The target is the DUF4351 domain-containing protein from the Bacteroidota/Chlorobiota group.

Target sequence: MGDNQFWITLQHFEEVQTMPYITSFERNAIQRGHTEGLQQGLQQGLQQGLRKSILTLLMFRFGVLTEAVTEKISAIHSAEQLEQVMALALKSESLEAFVSQLPNT

Starting nanobody, the binder: QVQLVESGGGLVQAGGSLRLSCAASGSISGIWLMGWYRQAPGKQRELVAAIFDDGMKLYADSVKGRFTISRDNAKNTVYLQMNSLKPGDTAVYYCNLQDLVGPNLTDYWGQGTQVTVSS

Backbone model:
């Protein structure tokens, strides 16, 4: 009985969140990290959402990813570190600069 | 446990086309990334194209406009259509599935298929 109300509420929430008061790229990046973590309440969901966002941003900005880079990102399990890596991916001027500043694991 | 079965590689002239397939068997969690890496001799293995579980696609700049990744959800199969092939595309192509959920991340790799583009 409550499942139908949950799905109807979730669908309505998603429609409101797509309104164009900020750029759709910025909205999508923020919503994926927050929504995936909040919906499940699991640290793992937030980590996976952040990894997806980091990979997308790196490919968009630099046009290339190597197995070495994707392996390093996969090895980061702290949401706090992944948020720091997201900020690094935004500010780095090259993939080489980004890689040189990744934490060792 | 997931197994990946690749097909579609071979020898082709420059300017030609090939289509790679990768079928995944077994159970996968709700968030994943599936696609293709390639490795030429003496080089690092690089991501070529990938598709997320929600359908978002990634392409390396070197293949944009020439390669297209697509998915058949009913068959758990990902395809890479490779058009306008160049000798620089010569490599072993590996299907990869990255499970992005859970504390123990699991990567699955295919056996690799050779693509050779002759001039």
């Amino acid at each position: 009985m409550g499942d139908n109300q949950f799905w109807i509420t979730l669908q309505h929430f998603e429609e409101v969140q797509t309104m164009p008061y900020i750029t759709s790229f910025e909205r999508n990046a923020i919503q994926r990290g927050h929504t995936e973590g909040l919906q499940q309440g699991l640290q793992q969901g937030l980590q996976q959402g952040l990894r997806k966002s980091i990979l997308t941003l790196l490919m968009f900005r630099f046009g290339v990813l190597t197995e070495a880079v994707t392996e390093k990102i996969s090895a980061i399990h702290s949401a706090e570190q992944l948020e720091q890596v997201m900020a690094l991916a935004l500010k780095s001027e090259s993939l080489e600069a980004f890689v040189s500043q990744l934490p060792n694991t | 446990q997931v197994q990946l079965v690749e097909s579609g590689g071979g020898l082709v002239q420059a300017g030609g086309s090939l289509r790679l397939s990768c079928a995944a068997s077994g159970s996968i969690s709700g968030i994943w990334l599936m696609g293709w890496y390639r490795q030429a001799p003496g080089k690092q293995r690089e991501l070529v194209a990938a598709i997320f579980d929600d359908g978002m696609k990634l392409y390396a700049d070197s293949v944009k406009g020439r390669f297209t990744i697509s998915r058949d959800n009913a068959k758990n199969t990902v395809y890479l259509q490779m058009n306008s092939l160049k000798p620089g595309d010569t490599a072993v192509y590996y299907c990869n599935l990255q499970d992005l959920v859970g504390p123990n991340l699991t990567d699955y790799w295919g056996q690799g298929t050779q693509v050779t583009v002759s001039s």

Every structure and every effect on binding described here is computed, not measured in a laboratory. Residues are numbered sequentially along each chain.

Q: The first step makes two replacements in the binder's third binding loop (CDR3), Gln98Leu/Leu100Asn. How does the pair compare with the starting design?

A: It is predicted to bind much more tightly, and it becomes the best design so far. Gln98 had hydrogen-bonded to the target's Ser74, and Leu98 only grazes that residue. Leu100 had lightly touched the target's Gln48 and Arg51, whereas Asn100 hydrogen-bonds to Gln48. Elsewhere, the binder's Trp32 now packs against the target's Gln48, Arg51 and Lys52. A likely reason is that polar Asn suits polar Gln48 better than Leu does, but the two replacements are not separated.

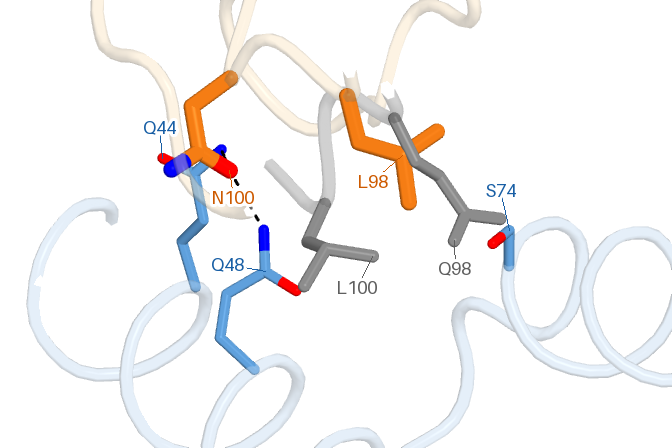
Close-up of Gln98Leu/Leu100Asn, with the old binder laid onto the new pose: old side chains gray, new ones orange, and target residues Gln44, Gln48 and Ser74 blue. Dashes in these pictures mark polar contacts in a single prediction; the text follows the consensus of the predictions, so the two can differ.

Q: Next come Pro103Val/Asp107Gly, both in CDR3. What happens to predicted binding?

A: Predicted affinity falls sharply, so the best design so far stays as it is. In that design, Pro103 makes slight contact with the target's Gln44, Gln47 and His77, while Asp107 sits near the target's Glu71, which carries the same negative charge. The variant's placement on the target is too uncertain for its contacts to be read. Removing a like charge might have been expected to help, so the contacts do not explain this result.

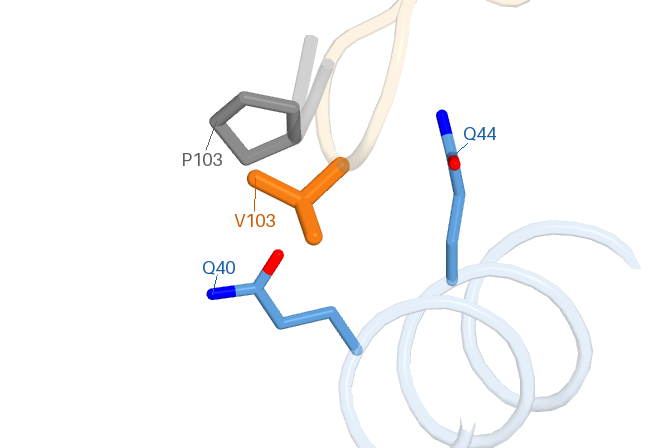
Close-up of Pro103Val, with the variant laid onto the earlier design's pose and target residues Gln40 and Gln44 drawn.

Q: This step combines three CDR3 replacements, Leu98Gln/Gly102Asp/Pro103Gly, the first of which restores the starting residue. Does the trio help or hurt?

A: It scores above the best design so far, by a plain margin, and is carried forward. Gln98 regains the hydrogen bond to the target's Ser74. At position 102 the binder's backbone hydrogen-bonds to the target's Gln44 both before and after, so the new Asp side chain shows no contact of its own. Gly103 lightly touches the target's Gln44, Gln47, Gln48 and Arg51. The regained polar match between Gln98 and Ser74 may contribute, though the three changes arrive together.

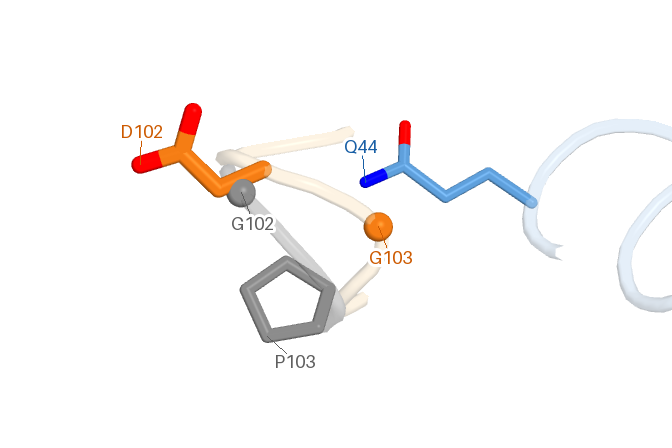
Close-up of Gly102Asp/Pro103Gly, with target residue Gln44 drawn.

Q: Gly30Ser, in the first binding loop (CDR1), is now paired with Asp107Arg in CDR3. What is the predicted effect?

A: The pair is predicted to stabilize the complex, a plain gain, and it becomes the best design so far. Position 30 has no steady contact with the target before or after. Position 107 changes a great deal: Asp107 had no steady contact, while the Arg107 side chain hydrogen-bonds to the target's Thr70, including its backbone, and to Ser74, and packs against Thr70 and Glu71. A long, positively charged side chain probably suits a site beside negative Glu71. The contacts point to Arg107, but no variant tests it alone.

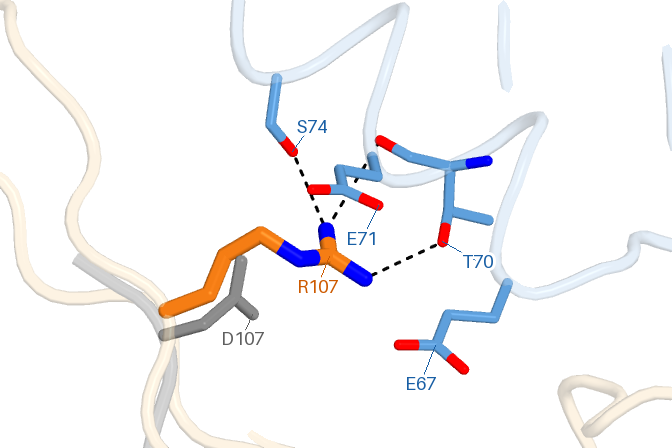
Close-up of Asp107Arg, with target residues Glu67, Thr70, Glu71 and Ser74 drawn.

Q: Met56Asn/Leu58Trp, in the second binding loop (CDR2), are tried with Gly103Asp in CDR3. How does this variant fare?

A: It is predicted to bind much more weakly and is not kept. In the best design so far, Met56 packs against the target's Lys52 and Thr56, Leu58 against Leu55, Thr56 and Met59, and Gly103 lightly touches Gln44, Gln47, Gln48, Arg51 and His77. The model cannot place the variant reliably, so what replaces those contacts is unknown. Trp may be too bulky where Leu58 fits, but any of the three could be responsible.

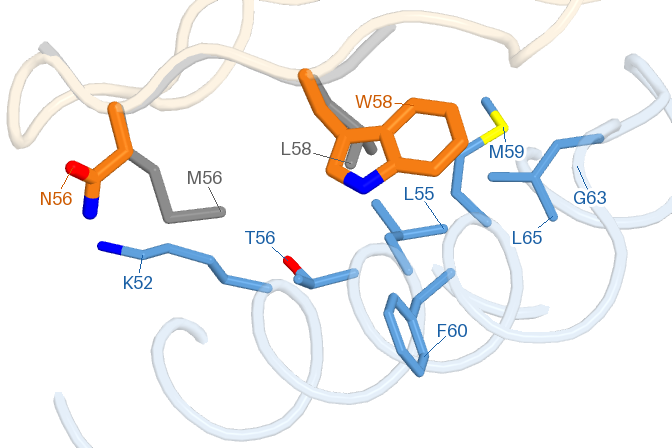
Close-up of Met56Asn/Leu58Trp, with the variant laid onto the earlier design's pose and target residues Lys52, Leu55, Thr56, Met59, Phe60, Gly63 and Leu65 drawn.

Q: What if Trp32Gln in CDR1 is combined with Leu58Phe in CDR2?

A: Predicted binding is greatly diminished, and the best design so far is unchanged. Trp32 packs against the target's Gln48, Arg51 and Lys52, and Leu58 against Leu55, Thr56 and Met59. With both replaced, no dependable arrangement emerges. Gln lacks the broad aromatic surface of Trp, which is a plausible part of the loss, although the effect of Phe58 cannot be separated from it.

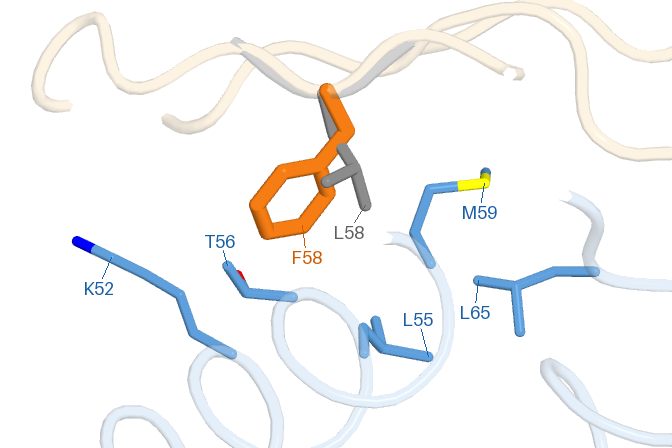
Close-up of Leu58Phe, with the variant laid onto the earlier design's pose and target residues Lys52, Leu55, Thr56, Met59 and Leu65 drawn.

Q: Two CDR3 positions change together in Gly103Ser/Arg107Leu. Where does this leave predicted affinity?

A: Far below that of the best design so far, which is retained. Ser103 gains a hydrogen bond to the target's Gln44 and packs against it. Leu107 keeps only the packing on the target's Glu71, losing every hydrogen bond that Arg107 made to Thr70 and Ser74. The binder also loses the backbone hydrogen bond from Asp102 to Gln44 and the packing of Leu105 on Gln48. Leu has neither charge nor hydrogen-bonding groups in its side chain, which probably makes it a poor stand-in for Arg.

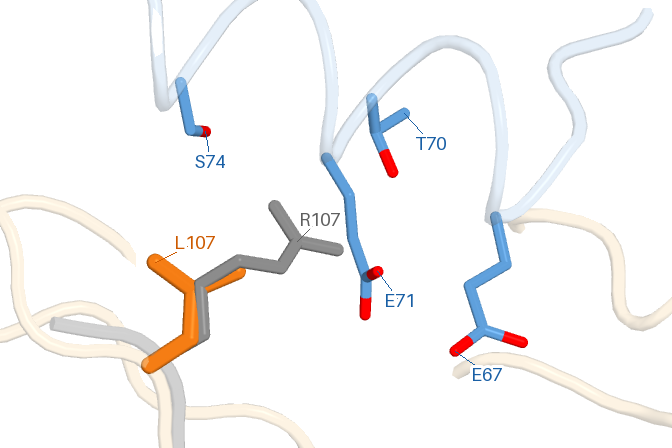
Close-up of Arg107Leu, with target residues Glu67, Thr70, Glu71 and Ser74 drawn.

Q: The next pair is Leu33Ile in CDR1 and Leu105Trp in CDR3. Is the complex predicted to be more or less stable?

A: The pair is predicted to destabilize it severely, and neither replacement is kept. Leu33 only brushes the target's Leu55, and Ile33 has no steady contact. Leu105 packs against the target's Gln48, Arg51 and Ser74, while Trp105 packs against Gln48 and His77. Also gone are the packing of Phe52 on Leu55, the backbone hydrogen bond from Asp102 to Gln44, and the packing of Asn104 on His77. Trp is much larger than Leu, so it may disturb its surroundings.

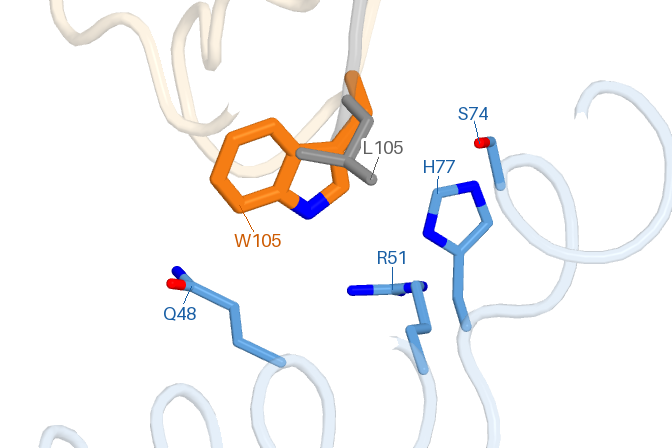
Close-up of Leu105Trp, with target residues Gln48, Arg51, Ser74 and His77 drawn.

Q: Gly103His/Arg107Lys keeps a positive charge at position 107. Does the pair match the best design so far?

A: It scores below it, by a plain rather than a large margin, and is set aside. His103 hydrogen-bonds to the target's Gln44 and packs against it. Lys107 forms a salt bridge with the target's Glu71, packs against it and hydrogen-bonds to Ser74, but loses Arg107's contacts with Thr70. Elsewhere, Tyr37 no longer packs against Thr70, Phe52 no longer packs against Leu55, and Gln98 loses its hydrogen bond to Ser74. Positive charge alone, it seems, does not replace everything Arg offers, though His103 may share the blame.

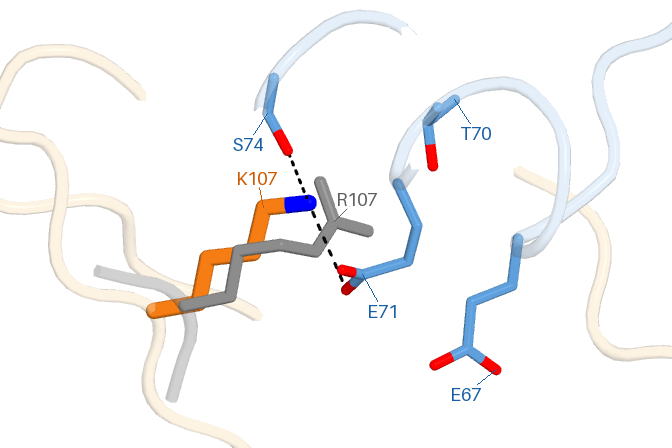
Close-up of Arg107Lys, with target residues Glu67, Thr70, Glu71 and Ser74 drawn.

Q: The same two CDR3 positions now take Gly103Val/Arg107Tyr. What does the prediction say?

A: Predicted affinity drops steeply, and the best design so far stands. Val103 still touches the target lightly, at Gln44, Gln47 and His77. Tyr107 keeps a side-chain hydrogen bond to the backbone of Thr70 and another to Ser74, and it packs against Glu71 and Ser74. Tyr lacks the positive charge that suits the neighborhood of Glu71, which may matter. With so many contacts kept, though, the size of the drop is not fully explained.

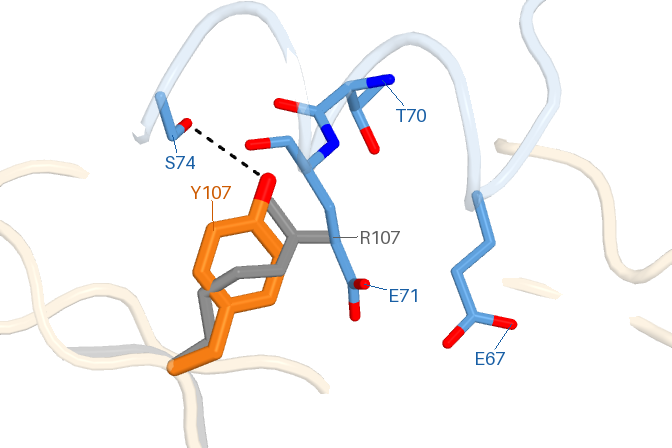
Close-up of Arg107Tyr, with target residues Glu67, Thr70, Glu71 and Ser74 drawn.

Q: Neighboring CDR2 residues are replaced in Leu58Asn/Tyr59Lys. How do they do?

A: This variant is predicted to bind much more weakly, so it is not carried forward. Asn58 hydrogen-bonds to the target's Thr56 and packs against it, but gives up Leu58's packing on Leu55 and Met59. Position 59 makes only slight contact with Met59, whether Tyr or Lys. Polar Asn is probably a poorer partner than Leu for the greasy side chains of Leu55 and Met59.

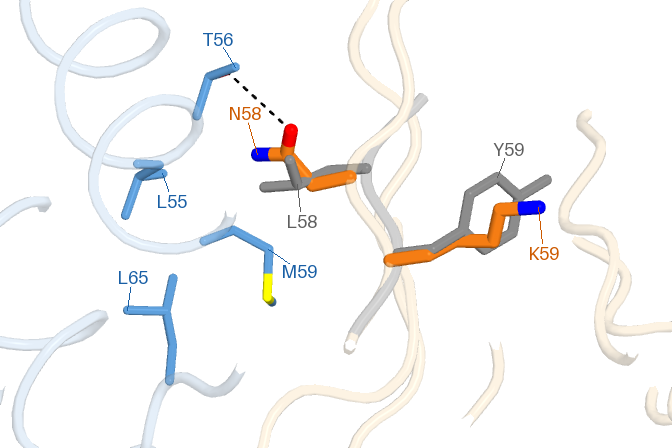
Close-up of Leu58Asn/Tyr59Lys, with target residues Leu55, Thr56, Met59 and Leu65 drawn.

Q: Asp54Val in CDR2 joins Asn104Ile/Leu105Ile in CDR3. What follows?

A: Predicted binding falls by a large amount, leaving the best design so far in place. There, Asp54 forms a salt bridge with the target's Lys52, Asn104 hydrogen-bonds to His77 and packs against it, and Leu105 packs against Gln48, Arg51 and Ser74. The variant has no pose firm enough to interpret. Uncharged Val cannot form a salt bridge with Lys52, a likely cost, but the three effects are not separated.

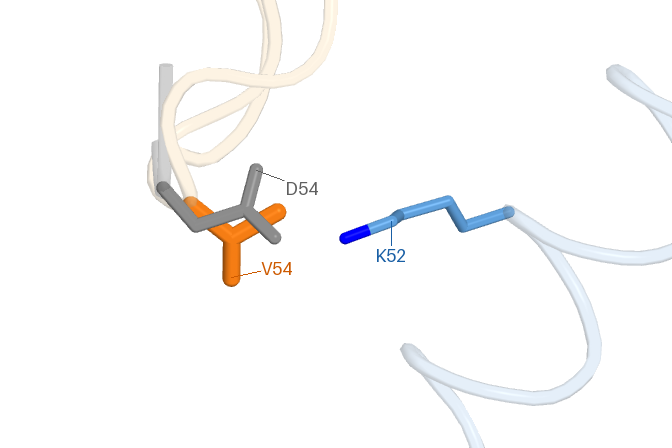
Close-up of Asp54Val, with the variant laid onto the earlier design's pose and target residue Lys52 drawn.

Q: Trp32Thr in CDR1 is tested alongside Met56Gln in CDR2. Is binding predicted to improve?

A: No, it is predicted to weaken greatly, and both replacements are dropped. Trp32 packs against the target's Gln48, Arg51 and Lys52, while Met56 packs against Lys52 and Thr56. How the variant would sit on the target is unclear. Thr is far smaller than Trp and not aromatic, so it probably cannot cover the same surface; the share due to Gln56 is unknown.

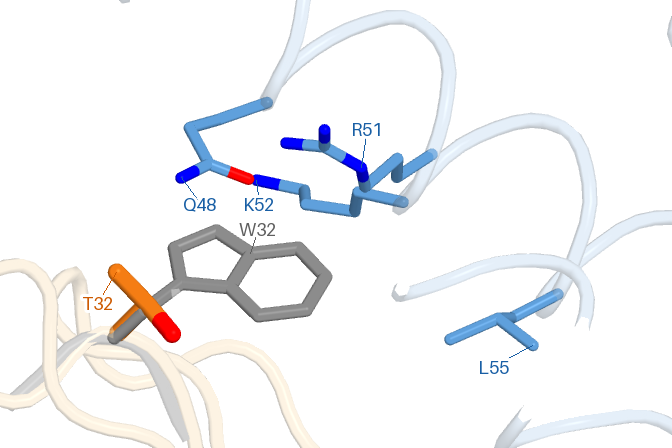
Close-up of Trp32Thr, with the variant laid onto the earlier design's pose and target residues Gln48, Arg51, Lys52 and Leu55 drawn.

Q: Phe52Glu/Leu58Asp puts two acidic residues into CDR2. What is the outcome?

A: The pair scores far below the best design so far, which remains unchanged. Phe52 packs against the target's Lys52 and Leu55, and Leu58 against Leu55, Thr56 and Met59. Once again, the variant's position is too doubtful to show new contacts. Charged side chains are probably ill suited to greasy Leu55 and Met59, though the pair does not show which replacement costs more.

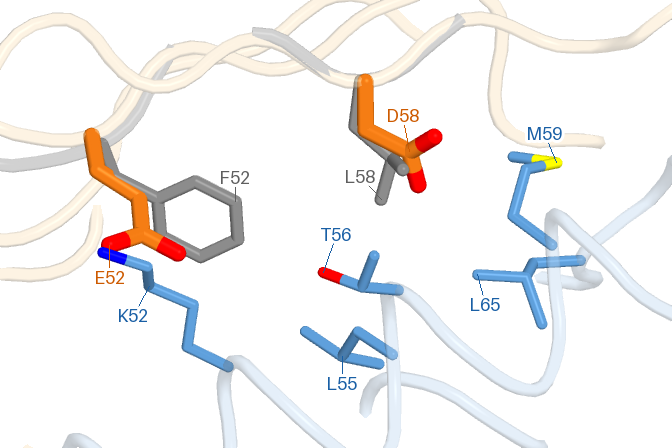
Close-up of Phe52Glu/Leu58Asp, with the variant laid onto the earlier design's pose and target residues Lys52, Leu55, Thr56, Met59 and Leu65 drawn.

Q: Phe52Val in CDR2 is combined with Leu105Ala/Arg107Leu in CDR3. How does the triple replacement compare?

A: It is predicted to diminish binding strongly and is rejected. The residues replaced are Phe52, which packs against the target's Lys52 and Leu55; Leu105, which packs against Gln48, Arg51 and Ser74; and Arg107, with its hydrogen bonds to Thr70 and Ser74 and its packing on Thr70 and Glu71. The model offers no reliable replacement contacts. All three new side chains are smaller, so lost contact surface is a reasonable inference, with no way to divide the loss.

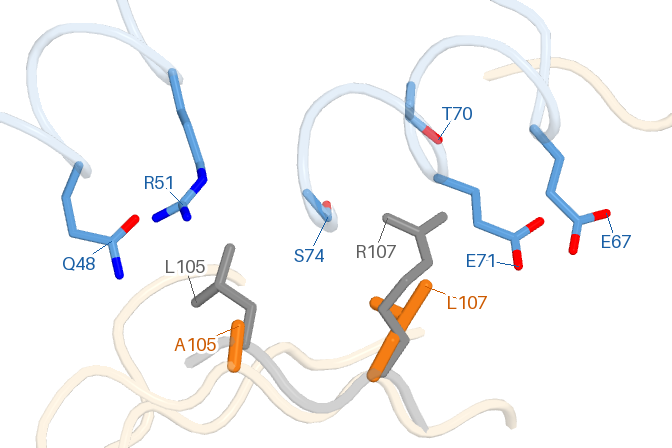
Close-up of Leu105Ala/Arg107Leu, with the variant laid onto the earlier design's pose and target residues Gln48, Arg51, Glu67, Thr70, Glu71 and Ser74 drawn.

Q: Leu58Asn returns, this time with Tyr59Phe. Does the different partner matter?

A: The variant is still predicted to bind more weakly than the best design so far, but the loss is plain rather than large, as it was with Lys59. Asn58 again trades packing on the target's Leu55 and Met59 for a hydrogen bond to Thr56, and Phe59 again only skims Met59. Since the two variants differ only at position 59, Phe is predicted to be better tolerated there than Lys beside Asn58. The contacts, which look alike, do not say why.

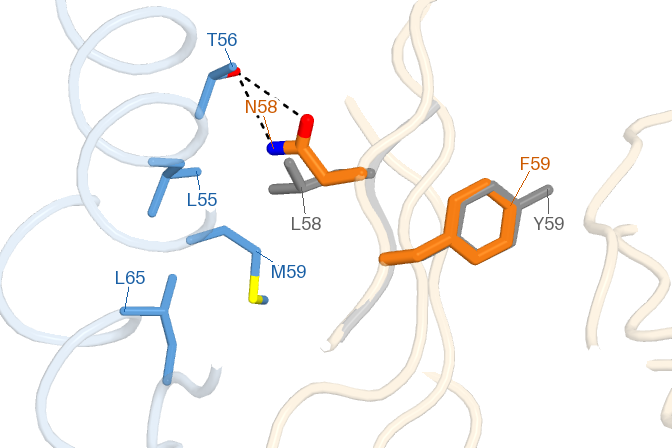
Close-up of Leu58Asn/Tyr59Phe, with target residues Leu55, Thr56, Met59 and Leu65 drawn.

The overall best is therefore the design reached with Gly30Ser/Asp107Arg. It differs from the start by Gly30Ser, Leu100Asn, Gly102Asp, Pro103Gly and Asp107Arg, and is predicted to bind much more tightly.

Final design: QVQLVESGGGLVQAGGSLRLSCAASGSISSIWLMGWYRQAPGKQRELVAAIFDDGMKLYADSVKGRFTISRDNAKNTVYLQMNSLKPGDTAVYYCNLQDNVDGNLTRYWGQGTQVTVSS

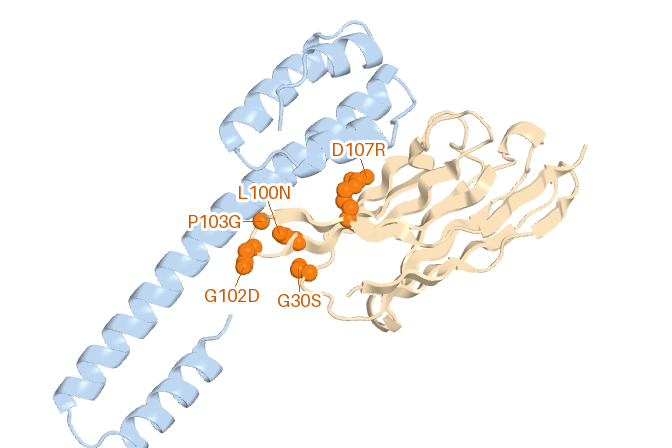
The whole final complex, with the target pale blue, the binder pale orange, and the side chains that differ from the start shown as orange spheres.

Q: What does this target want from a binder?

A: The predictions favor a greasy and aromatic patch flanked by well-placed charges. In the binder, Trp32 covers the target's Gln48, Arg51 and Lys52, and both polar replacements there belong to variants that lose heavily. Phe52, Met56 and Leu58 pack around Lys52, Leu55, Thr56 and Met59. At position 58, polar, acidic and bulkier aromatic side chains all appear in losing variants, so Leu is the safest choice. Asp54 should keep its negative charge facing Lys52.

In CDR3, Arg is favored at position 107, near Thr70, Glu71 and Ser74; Lys, Tyr and Leu all appear in weaker variants, always with other changes. Leu105 is best kept, since larger, smaller and branched replacements all accompany large losses. Gly103 also looks worth keeping, even though Ser and His gain contacts with Gln44 there. Gln98 suits Ser74, but Leu98 also occurs in a variant that improved, so that preference is less certain.

The framework residues Tyr37, Arg45 and Leu47 also contact the target, with Arg45 forming a salt bridge with Glu67. They are never varied, so keeping them is prudent rather than tested. Most replacements come in groups, so these remain preferences to test one at a time.